# Nanobody mutations against a Photorhabdus penicillin-binding protein

The target is a penicillin-binding protein from Photorhabdus, possibly a single domain of it.

Target sequence: MPPLRVTFIPYNSLEDVDDVINNYINENPDVWDEPENNFGIITIIYNGDLTEHELENEVEGILEASVVVEPI

Starting nanobody, numbered sequentially along the chain: QVQLVESGGGLVQAGGTLKLSCAASGSISSFLLMAWYRQAPGKQRELVASIYSDDGAGYADSVKGRFTISKDNAENTLYLRMNSLKPEDTAVYYCKAYERRGRRAPEYWGQGTQVTVSS

Predicted complex (target, then binder):
Amino acid sequence: MPPLRVTFIPYNSLEDVDDVINNYINENPDVWDEPENNFGIITIIYNGDLTEHELENEVEGILEASVVVEPI
Amino acid sequence: QVQLVESGGGLVQAGGTLKLSCAASGSISSFLLMAWYRQAPGKQRELVASIYSDDGAGYADSVKGRFTISKDNAENTLYLRMNSLKPEDTAVYYCKAYERRGRRAPEYWGQGTQVTVSS
């Protein structure tokens, strides 16, 4: 499966979401790359087998953020 | 569907100043965040600056202190003022907008504007 990019943009610019994201990706460390946090834009590469739609449903709601899933 | 159009790029000597504009076809006040990215030849596209709807702004370390991101909600335009330009800033600069909830939010890219800084 080609990799997918997941982008989170927290609704609150001051919210620290690192713990939520790290706890989530550590449940499946083999399929997630290290997250990048660039001043409110958090990007994580997914290397597993879920489709774009399935991954969107999986990650939606893990934090208060806008979520975009896209192929690379 | 919102369209983004960048302008203001060009050729400038090192130490110079440019102001980039990104005109949106719709209201920018509804976006969660807008950003400038750049891509130099042979490199991956990188985030340069971002601004939240509440004006909270962030900058890459390589441009902090030299670049200023701003927006004008009345003119539906995002700006990037670039001072003290260096040859390393040579790139195509892209505008991007993120909605509060959006599939295909990355589809809101402009076509880019070339900035070339000569030594």
């Amino acid at each position: 499966m080609p990799p997918l990019r997941v982008t989170f943009i927290p609704y609150n610019s001051l919210e620290d979401v690192d713990d939520v994201i790290n706890n989530y990706i550590n449940e499946n460390p083999d399929v997630w790359d290290e997250p990048e946090n660039n001043f409110g834009i958090i990007t994580i590469i997914y290397n597993g087998d879920l489709t774009e739609h399935e991954l969107e449903n999986e990650v939606e709601g893990i934090l208060e953020a806008s979520v975009v899933v896209e192929p690379i | 569907q919102v369209q983004l159009v960048e302008s203001g790029g060009g050729l400038v000597q090192a130490g110079g100043t440019l102001k980039l504009s990104c005109a949106a076809s719709g209201s920018i006040s509804s976006f969660l965040l807008m950003a400038w990215y750049r891509q130099a030849p042979g490199k991956q596209r990188e985030l340069v600056a971002s601004i939240y709807s509440d004006d909270g702004a962030g900058y890459a370390d390589s441009v902090k202190g030299r670049f200023t991101i701003s927006k004008d909600n009345a003119e539906n335009t995002l700006y990037l003022r670039m001072n003290s330009l260096k040859p390393e800033d040579t790139a195509v600069y892209y505008c991007k907008a993120y909605e509060r909830r959006g599939r295909r939010a990355p589809e809101y890219w402009g076509q880019g504007t070339q900035v070339t800084v000569s030594s």

Every structure and outcome here is a computed prediction, and none rests on a binding measurement.

## 1. Tyrosine in place of Leu33

With tyrosine in place of Leu33 in the binder's CDR1, the modelled interface deteriorates. Leu33 rests against the target's Ile9 and Ile41, whereas the mutant cannot be placed reliably. A polar hydroxyl may be a poor match for these nonpolar strand residues. The starting design remains the reference.

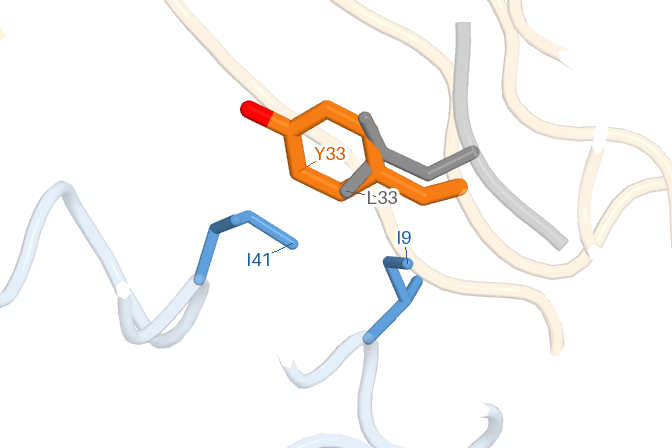
Tyrosine (orange) in place of the binder's Leu33 (gray), with target Ile9 and Ile41 in blue. Each close-up shows one of several predicted models, with close polar atoms joined by dashes; only those that persist from model to model count as bonds in the text.

## 2. Glycine in place of Asp55

Glycine in place of Asp55 in CDR2 leaves predicted binding essentially unchanged. Neither residue makes a lasting contact with the target, which probably explains why the side chain is dispensable. Binder Ser50 stops resting against target Phe39, at no evident cost. The mutation is not kept.

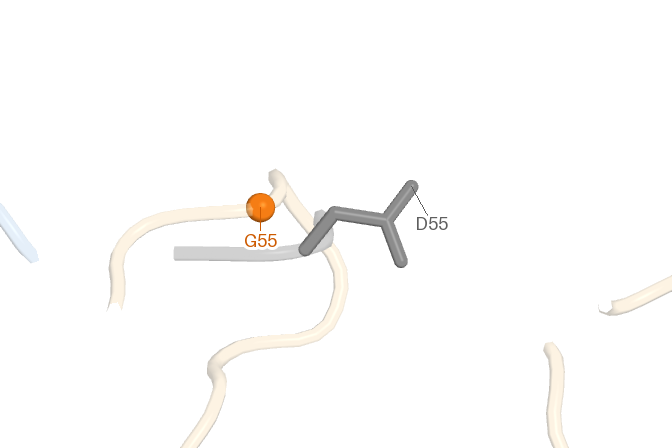
Glycine in place of the binder's Asp55, with no target residue near enough to draw.

## 3. Leucine in place of Gly102, isoleucine in place of Pro106

Leucine in place of Gly102 and isoleucine in place of Pro106, both in CDR3, give a predicted gain. Gly102 only grazes target Ser66, Val67 and Val68, and the leucine is similarly loose against Tyr11 and Ser66. Position 106 has no stable contact in either design.

Elsewhere, binder Tyr52 meets target Asn12, Asp54 hydrogen-bonds to the backbone of target Ser13, and the Arg104 backbone bonds to target Ser66. Binder Ser50 and Leu47 release target Phe39 and Ile41, respectively. The binder may be settling differently, but neither mutation can be credited alone. Both enter the reference.

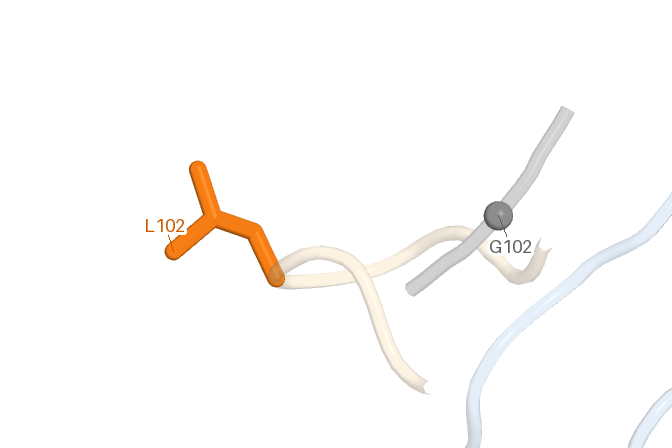
Leucine in place of the binder's Gly102, with the old binder laid onto the new pose and no target residue near enough to draw.

## 4. Leucine in place of Ala105

The design with leucine in place of Ala105 in CDR3 is predicted to bind more weakly. It keeps the backbone-to-backbone hydrogen bond with target Val67 and adds contact with target Ile9, Ser66, Val67 and Val68. However, binder Arg104 loses its hydrogen bonds to target Asn57 and Ser66, and Tyr98 leaves target Val68. The added bulk seems to displace its neighbours, outweighing contacts regained by binder Leu47, Ser50 and Tyr52. Ala105 stays.

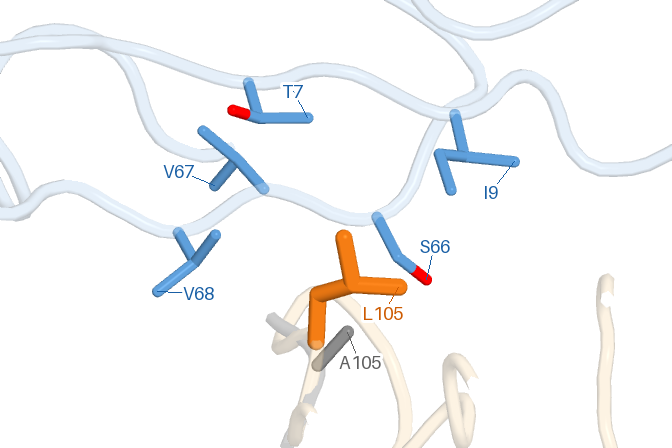
Leucine in place of the binder's Ala105, beside target Thr7, Ile9, Ser66, Val67 and Val68.

## 5. Tryptophan in place of Arg100

Tryptophan in place of Arg100 in CDR3 brings a large predicted loss. Arginine lies against the target's loop residue Tyr11, while the mutant has no dependable binding geometry. A rigid double ring may not fit where a flexible, charged chain does, though there are no new contacts to confirm this. Arg100 is retained.

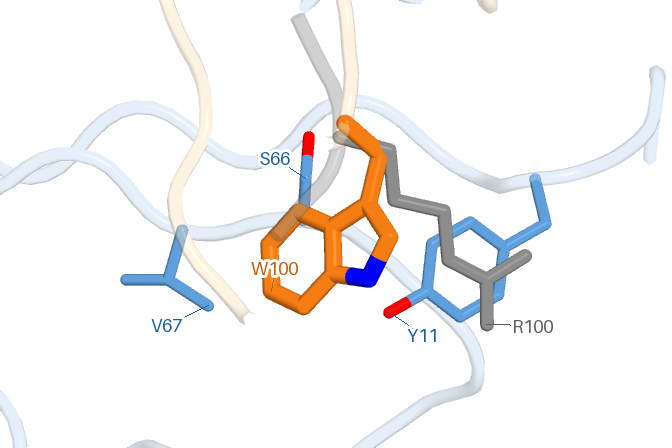
Tryptophan in place of the binder's Arg100, with target Tyr11, Ser66 and Val67.

## 6. Isoleucine in place of Tyr98

Isoleucine in place of Tyr98 in CDR3 makes the design less likely to bind, by the model. Tyrosine spans target Ile9 and Val68, but isoleucine reaches only Ile9, suggesting that the ring's reach matters. Binder Asp54 also loses its bond to the target's Ser13 backbone, and Ala60 leaves target Phe39. The reference is unchanged.

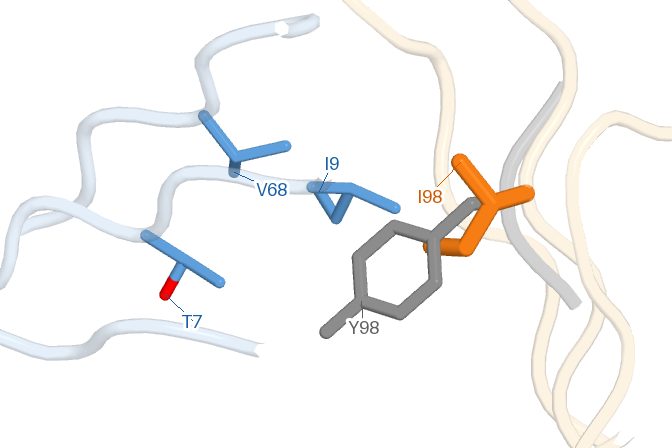
Isoleucine in place of the binder's Tyr98, near target Thr7, Ile9 and Val68.

## 7. Phenylalanine in place of Tyr59

The modelled interface holds about level with phenylalanine in place of Tyr59 in CDR2. Either ring merely brushes target Phe39 and no other contact changes, so the hydroxyl appears to contribute little. The reference keeps tyrosine.

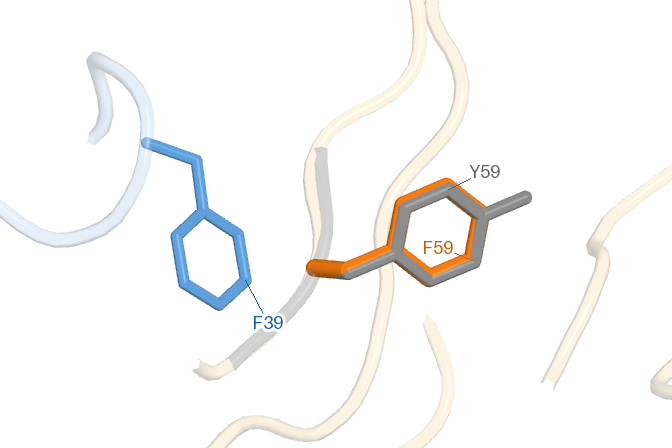
Phenylalanine in place of the binder's Tyr59, next to target Phe39.

## 8. Phenylalanine in place of Leu32, alanine in place of Ser50

Combining phenylalanine in place of Leu32 in CDR1 with alanine in place of Ser50 in CDR2 produces a predicted loss. The ring keeps leucine's contacts with target Ile9 and Tyr11 and adds Pro10. Ser50 skims target Phe39 and Ile41, and alanine only Phe39.

Despite new hydrogen bonds elsewhere, binder Leu33, Ala60 and Tyr98 separate from target Ile9, Phe39 and Val68, respectively. That lost nonpolar contact may explain the result, but the mutations' effects cannot be separated. Neither is kept.

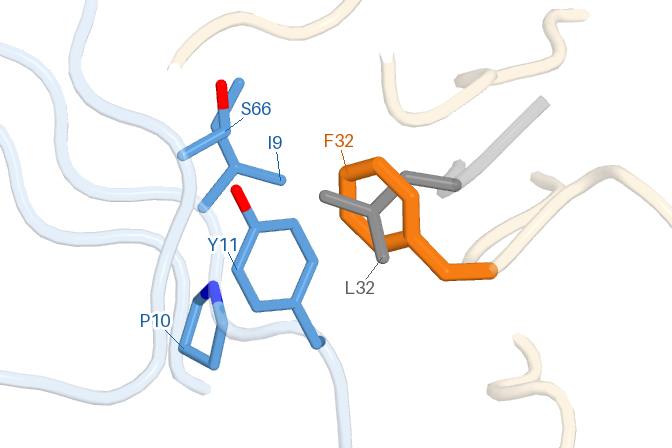
Phenylalanine in place of the binder's Leu32, with target Ile9, Pro10, Tyr11 and Ser66.

## 9. Glutamate in place of Asp54

With glutamate in place of Asp54 in CDR2, the design is predicted to bind far more weakly. Aspartate hydrogen-bonds to both the backbone and side chain of target Ser13, whereas the mutant finds no convincing placement. Since the charge is the same, the likely problem is the extra methylene, which could push the carboxylate out of bonding position. Asp54 stays.

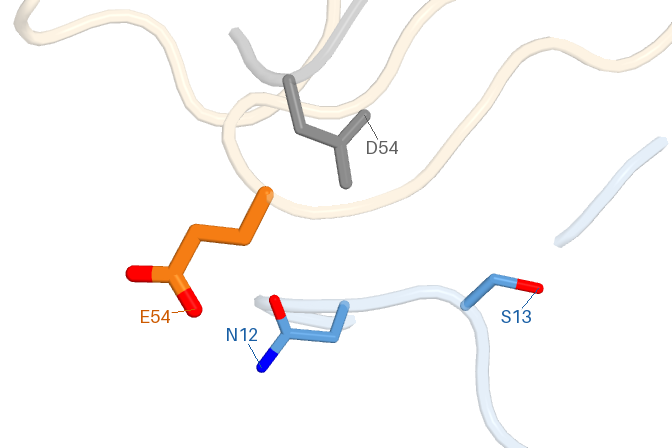
Glutamate in place of the binder's Asp54, beside target Asn12 and Ser13.

## 10. Tryptophan in place of Tyr52, leucine in place of Tyr98

Given tryptophan in place of Tyr52 in CDR2 and leucine in place of Tyr98 in CDR3, the modelled interface deteriorates sharply. In the reference, Tyr52 bonds to the backbone of target Pro10 and lies along Asn12 and Ser13, while Tyr98 covers target Ile9 and Val68. The mutant complex is too uncertain to interpret. Excess bulk at 52, lost reach at 98, or both could be responsible, and both mutations are dropped.

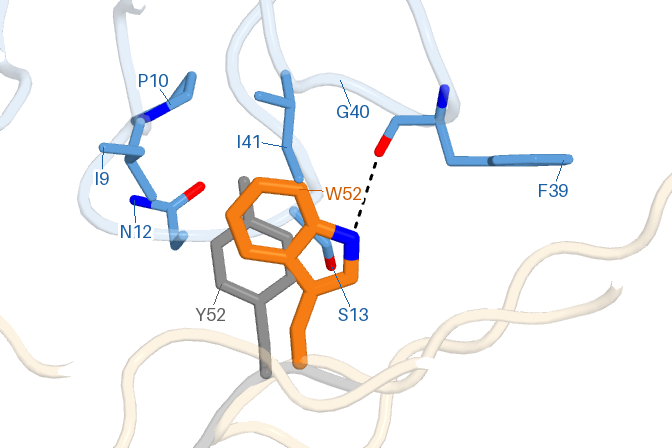
Tryptophan in place of the binder's Tyr52, among target residues including Pro10, Asn12, Ser13 and Phe39.

## 11. Glutamine in place of Glu107

With glutamine in place of Glu107 in CDR3, the design is predicted to bind more tightly. Glu107 touches target Val68 but holds its negative charge close to target Glu70. Glutamine keeps the Val68 contact and hydrogen-bonds to Glu70, plausibly turning repulsion into attraction with little change of shape. Binder Arg100 also gains a hydrogen bond to target Tyr11. This design becomes the reference.

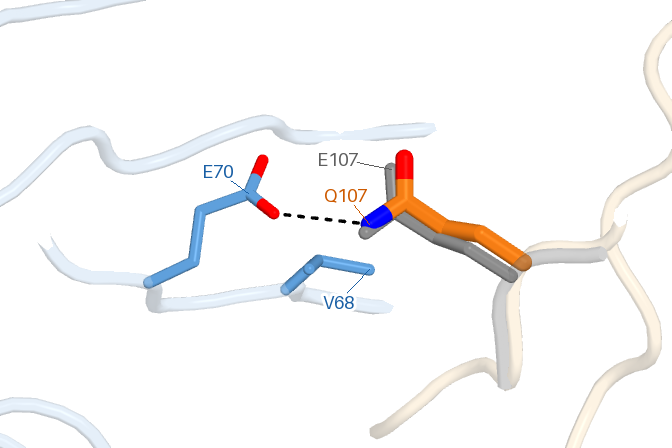
Glutamine in place of the binder's Glu107, with target Val68 and Glu70.

## 12. Phenylalanine in place of Leu33

Phenylalanine in place of Leu33 makes no clear difference to predicted binding. The ring holds target Ile41 but gives up Ile9. The binder's Leu102 backbone gains a bond to target Ser66, while Tyr52 leaves target Pro10 and Arg100 loses its bond to target Tyr11. Tolerance of this ring suggests that the hydroxyl was the difficulty in design 1, although the reference has since changed. Leu33 is retained.

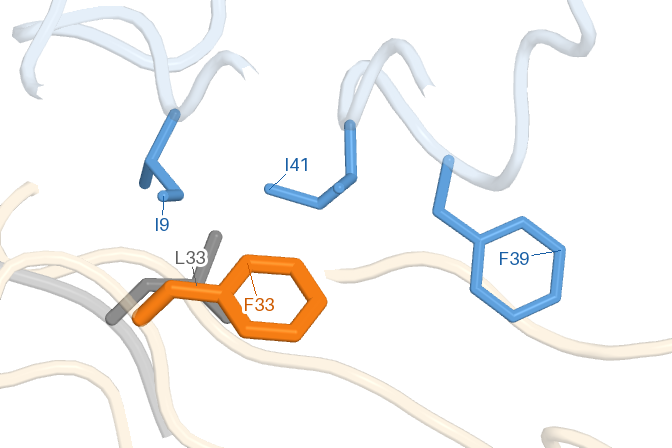
Phenylalanine in place of the binder's Leu33, near target Ile9, Phe39 and Ile41.

## 13. Leucine in place of Gly58

Leucine in place of Gly58 in CDR2 results in a predicted loss. Glycine scarcely reaches target Phe39 and leucine sits against it, but binder Tyr52 no longer rests on target Pro10. The new side chain may disturb CDR2, though the contacts only partly explain the result. Gly58 stays.

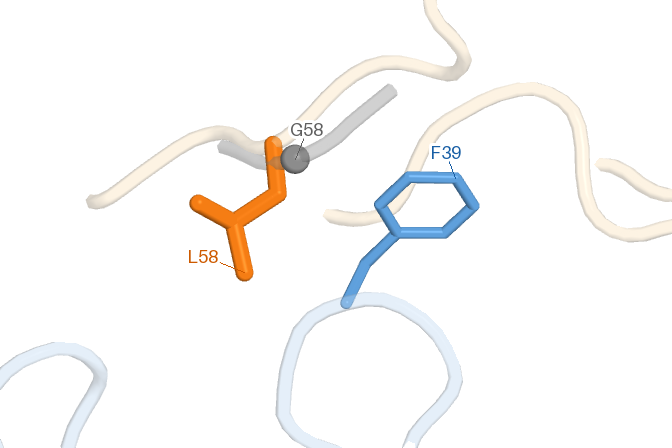
Leucine in place of the binder's Gly58, beside target Phe39.

## 14. Phenylalanine in place of Ser50, glutamine in place of Asp54

Phenylalanine in place of Ser50, together with glutamine in place of Asp54, leaves the design less likely to bind, by the model. The ring presses against target Phe39 and Ile41, which serine only skims, while glutamine loses aspartate's hydrogen bonds to target Ser13. The missing bonds may outweigh the added nonpolar contact, but neither mutation is tested alone. Both are discarded.

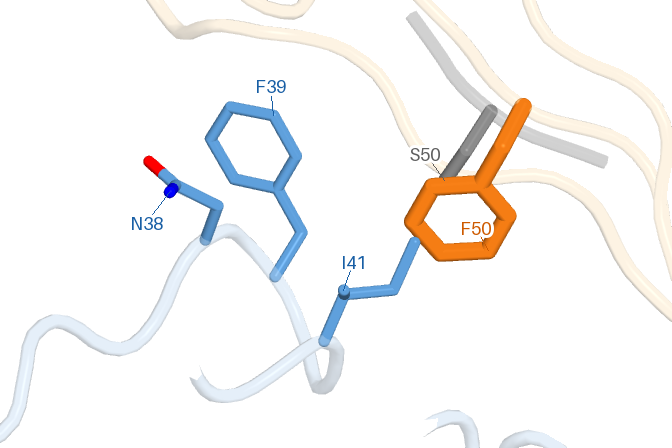
Phenylalanine in place of the binder's Ser50, with target Asn38, Phe39 and Ile41.

## 15. Phenylalanine in place of Tyr52

With phenylalanine in place of Tyr52, the modelled interface improves. The hydrogen bond to the target's Pro10 backbone disappears, yet the ring stays against target Pro10, Asn12 and Ser13 and now reaches Gly40. Binder Asp54 also fits more closely against target Ser13. Removing the hydroxyl may let the ring settle better between these target loops. Phe52 joins the reference.

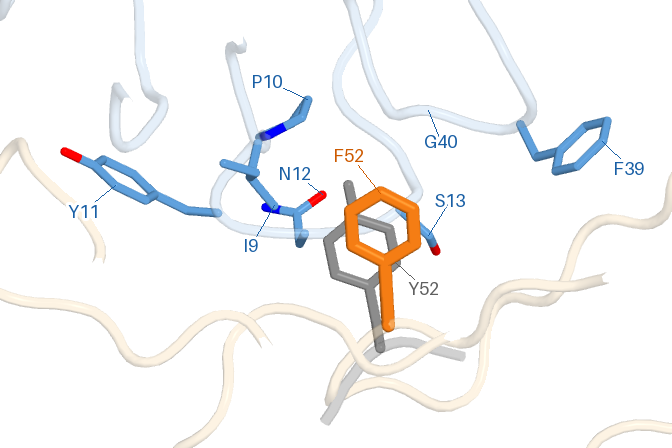
Phenylalanine in place of the binder's Tyr52, among target residues including Pro10, Asn12, Ser13 and Gly40.

## 16. Phenylalanine in place of Leu33, alanine in place of Asp54

The design carrying phenylalanine in place of Leu33 and alanine in place of Asp54 is predicted to bind more weakly. Phe33 again keeps target Ile41 without Ile9, and alanine loses all of aspartate's hold on target Ser13. Binder Phe52 trades target Asn12 and Ser13 for Ile41. Because Phe33 alone is about neutral on an earlier reference, Ala54 is the likelier cause. Neither is carried forward.

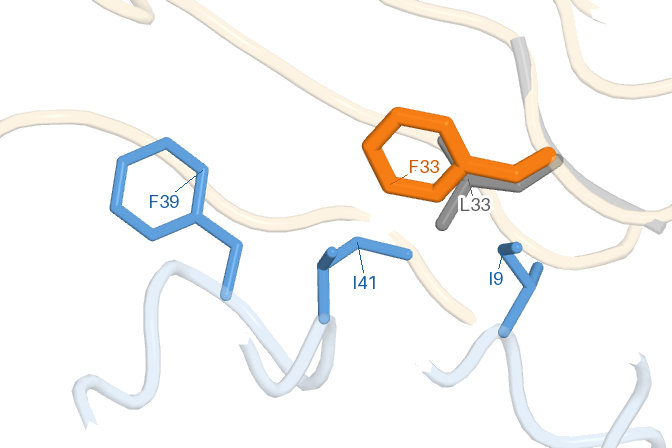
Phenylalanine in place of the binder's Leu33, with target Ile9, Phe39 and Ile41.

## 17. Leucine in place of Tyr59, glycine in place of Leu102

Leucine in place of Tyr59 and glycine in place of Leu102 make the design more likely to bind, by the model. Position 59 still only brushes target Phe39, the backbone at 102 still bonds to target Ser66, and binder Gln107 leaves target Val68. These contacts do not explain the gain or assign it to either mutation. Both are kept, returning position 102 to its starting residue.

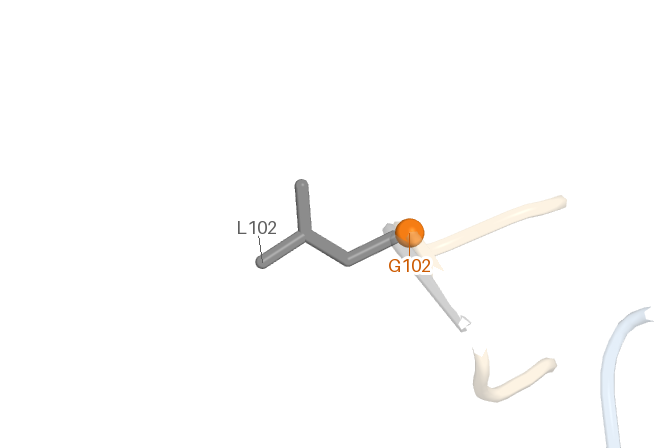
Glycine in place of the binder's Leu102, with no target residue near enough to draw.

## 18. Tyrosine in place of Asp54

Tyrosine in place of Asp54 gives a predicted loss. The ring lies along target Tyr11, Asn12 and Ser13 but lacks aspartate's hydrogen bonds to Ser13. Binder Leu47 also leaves target Asn38 and Ile41, and Ser50 loses its bond to target Phe39. Broader contact, even with some gains elsewhere, apparently cannot replace well-placed polar bonds. Asp54 stays.

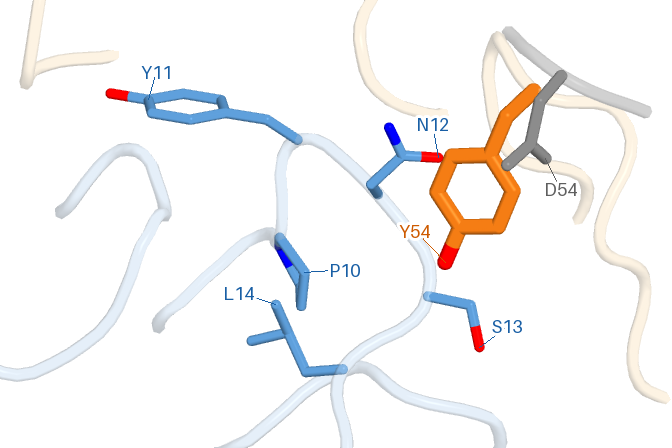
Tyrosine in place of the binder's Asp54, alongside target Pro10 through Leu14.

## The resulting design

Design 17 is the best overall, a large predicted gain over the start, with moderate confidence in its modelled interface. It differs from the starting nanobody by Phe52, Leu59, Ile106 and Gln107.

Final sequence: QVQLVESGGGLVQAGGTLKLSCAASGSISSFLLMAWYRQAPGKQRELVASIFSDDGAGLADSVKGRFTISKDNAENTLYLRMNSLKPEDTAVYYCKAYERRGRRAIQYWGQGTQVTVSS

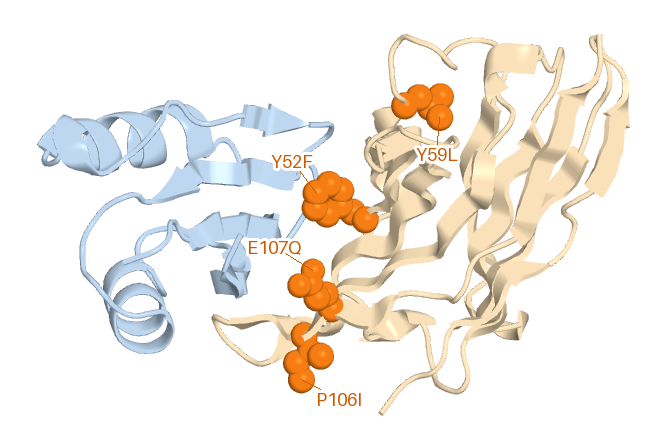
The whole final complex, with the target pale blue, the binder pale orange and side chains that differ from the start as orange spheres.

## What this target wants from a binder

The predictions favor nonpolar cover for the target's Ile9, Phe39, Ile41 and Val68, supplied by binder Leu32, Leu33, Tyr98 and the framework's Leu47 and Ala60. Position 33 tolerates phenylalanine, while 98 appears to need a ring's reach. Along the target's Pro10 to Ser13, they favor phenylalanine at binder position 52, a short hydrogen-bonding aspartate at 54 and arginine at 100.

CDR3 binds target Ser66 and Val67 through backbone hydrogen bonds in the model, and small alanine is preferred to leucine at 105. The nearby target surface is acidic: binder Arg104 forms salt bridges with target Glu56 and Glu60, though no mutation tests it, and neutral Gln107 suits target Glu70.

The predictions argue against a negative charge at binder position 107, tyrosine at 33, leucine at 58, tryptophan at 100 and every replacement tried for Asp54. Larger side chains that add local contact repeatedly bring a predicted loss when existing contacts give way.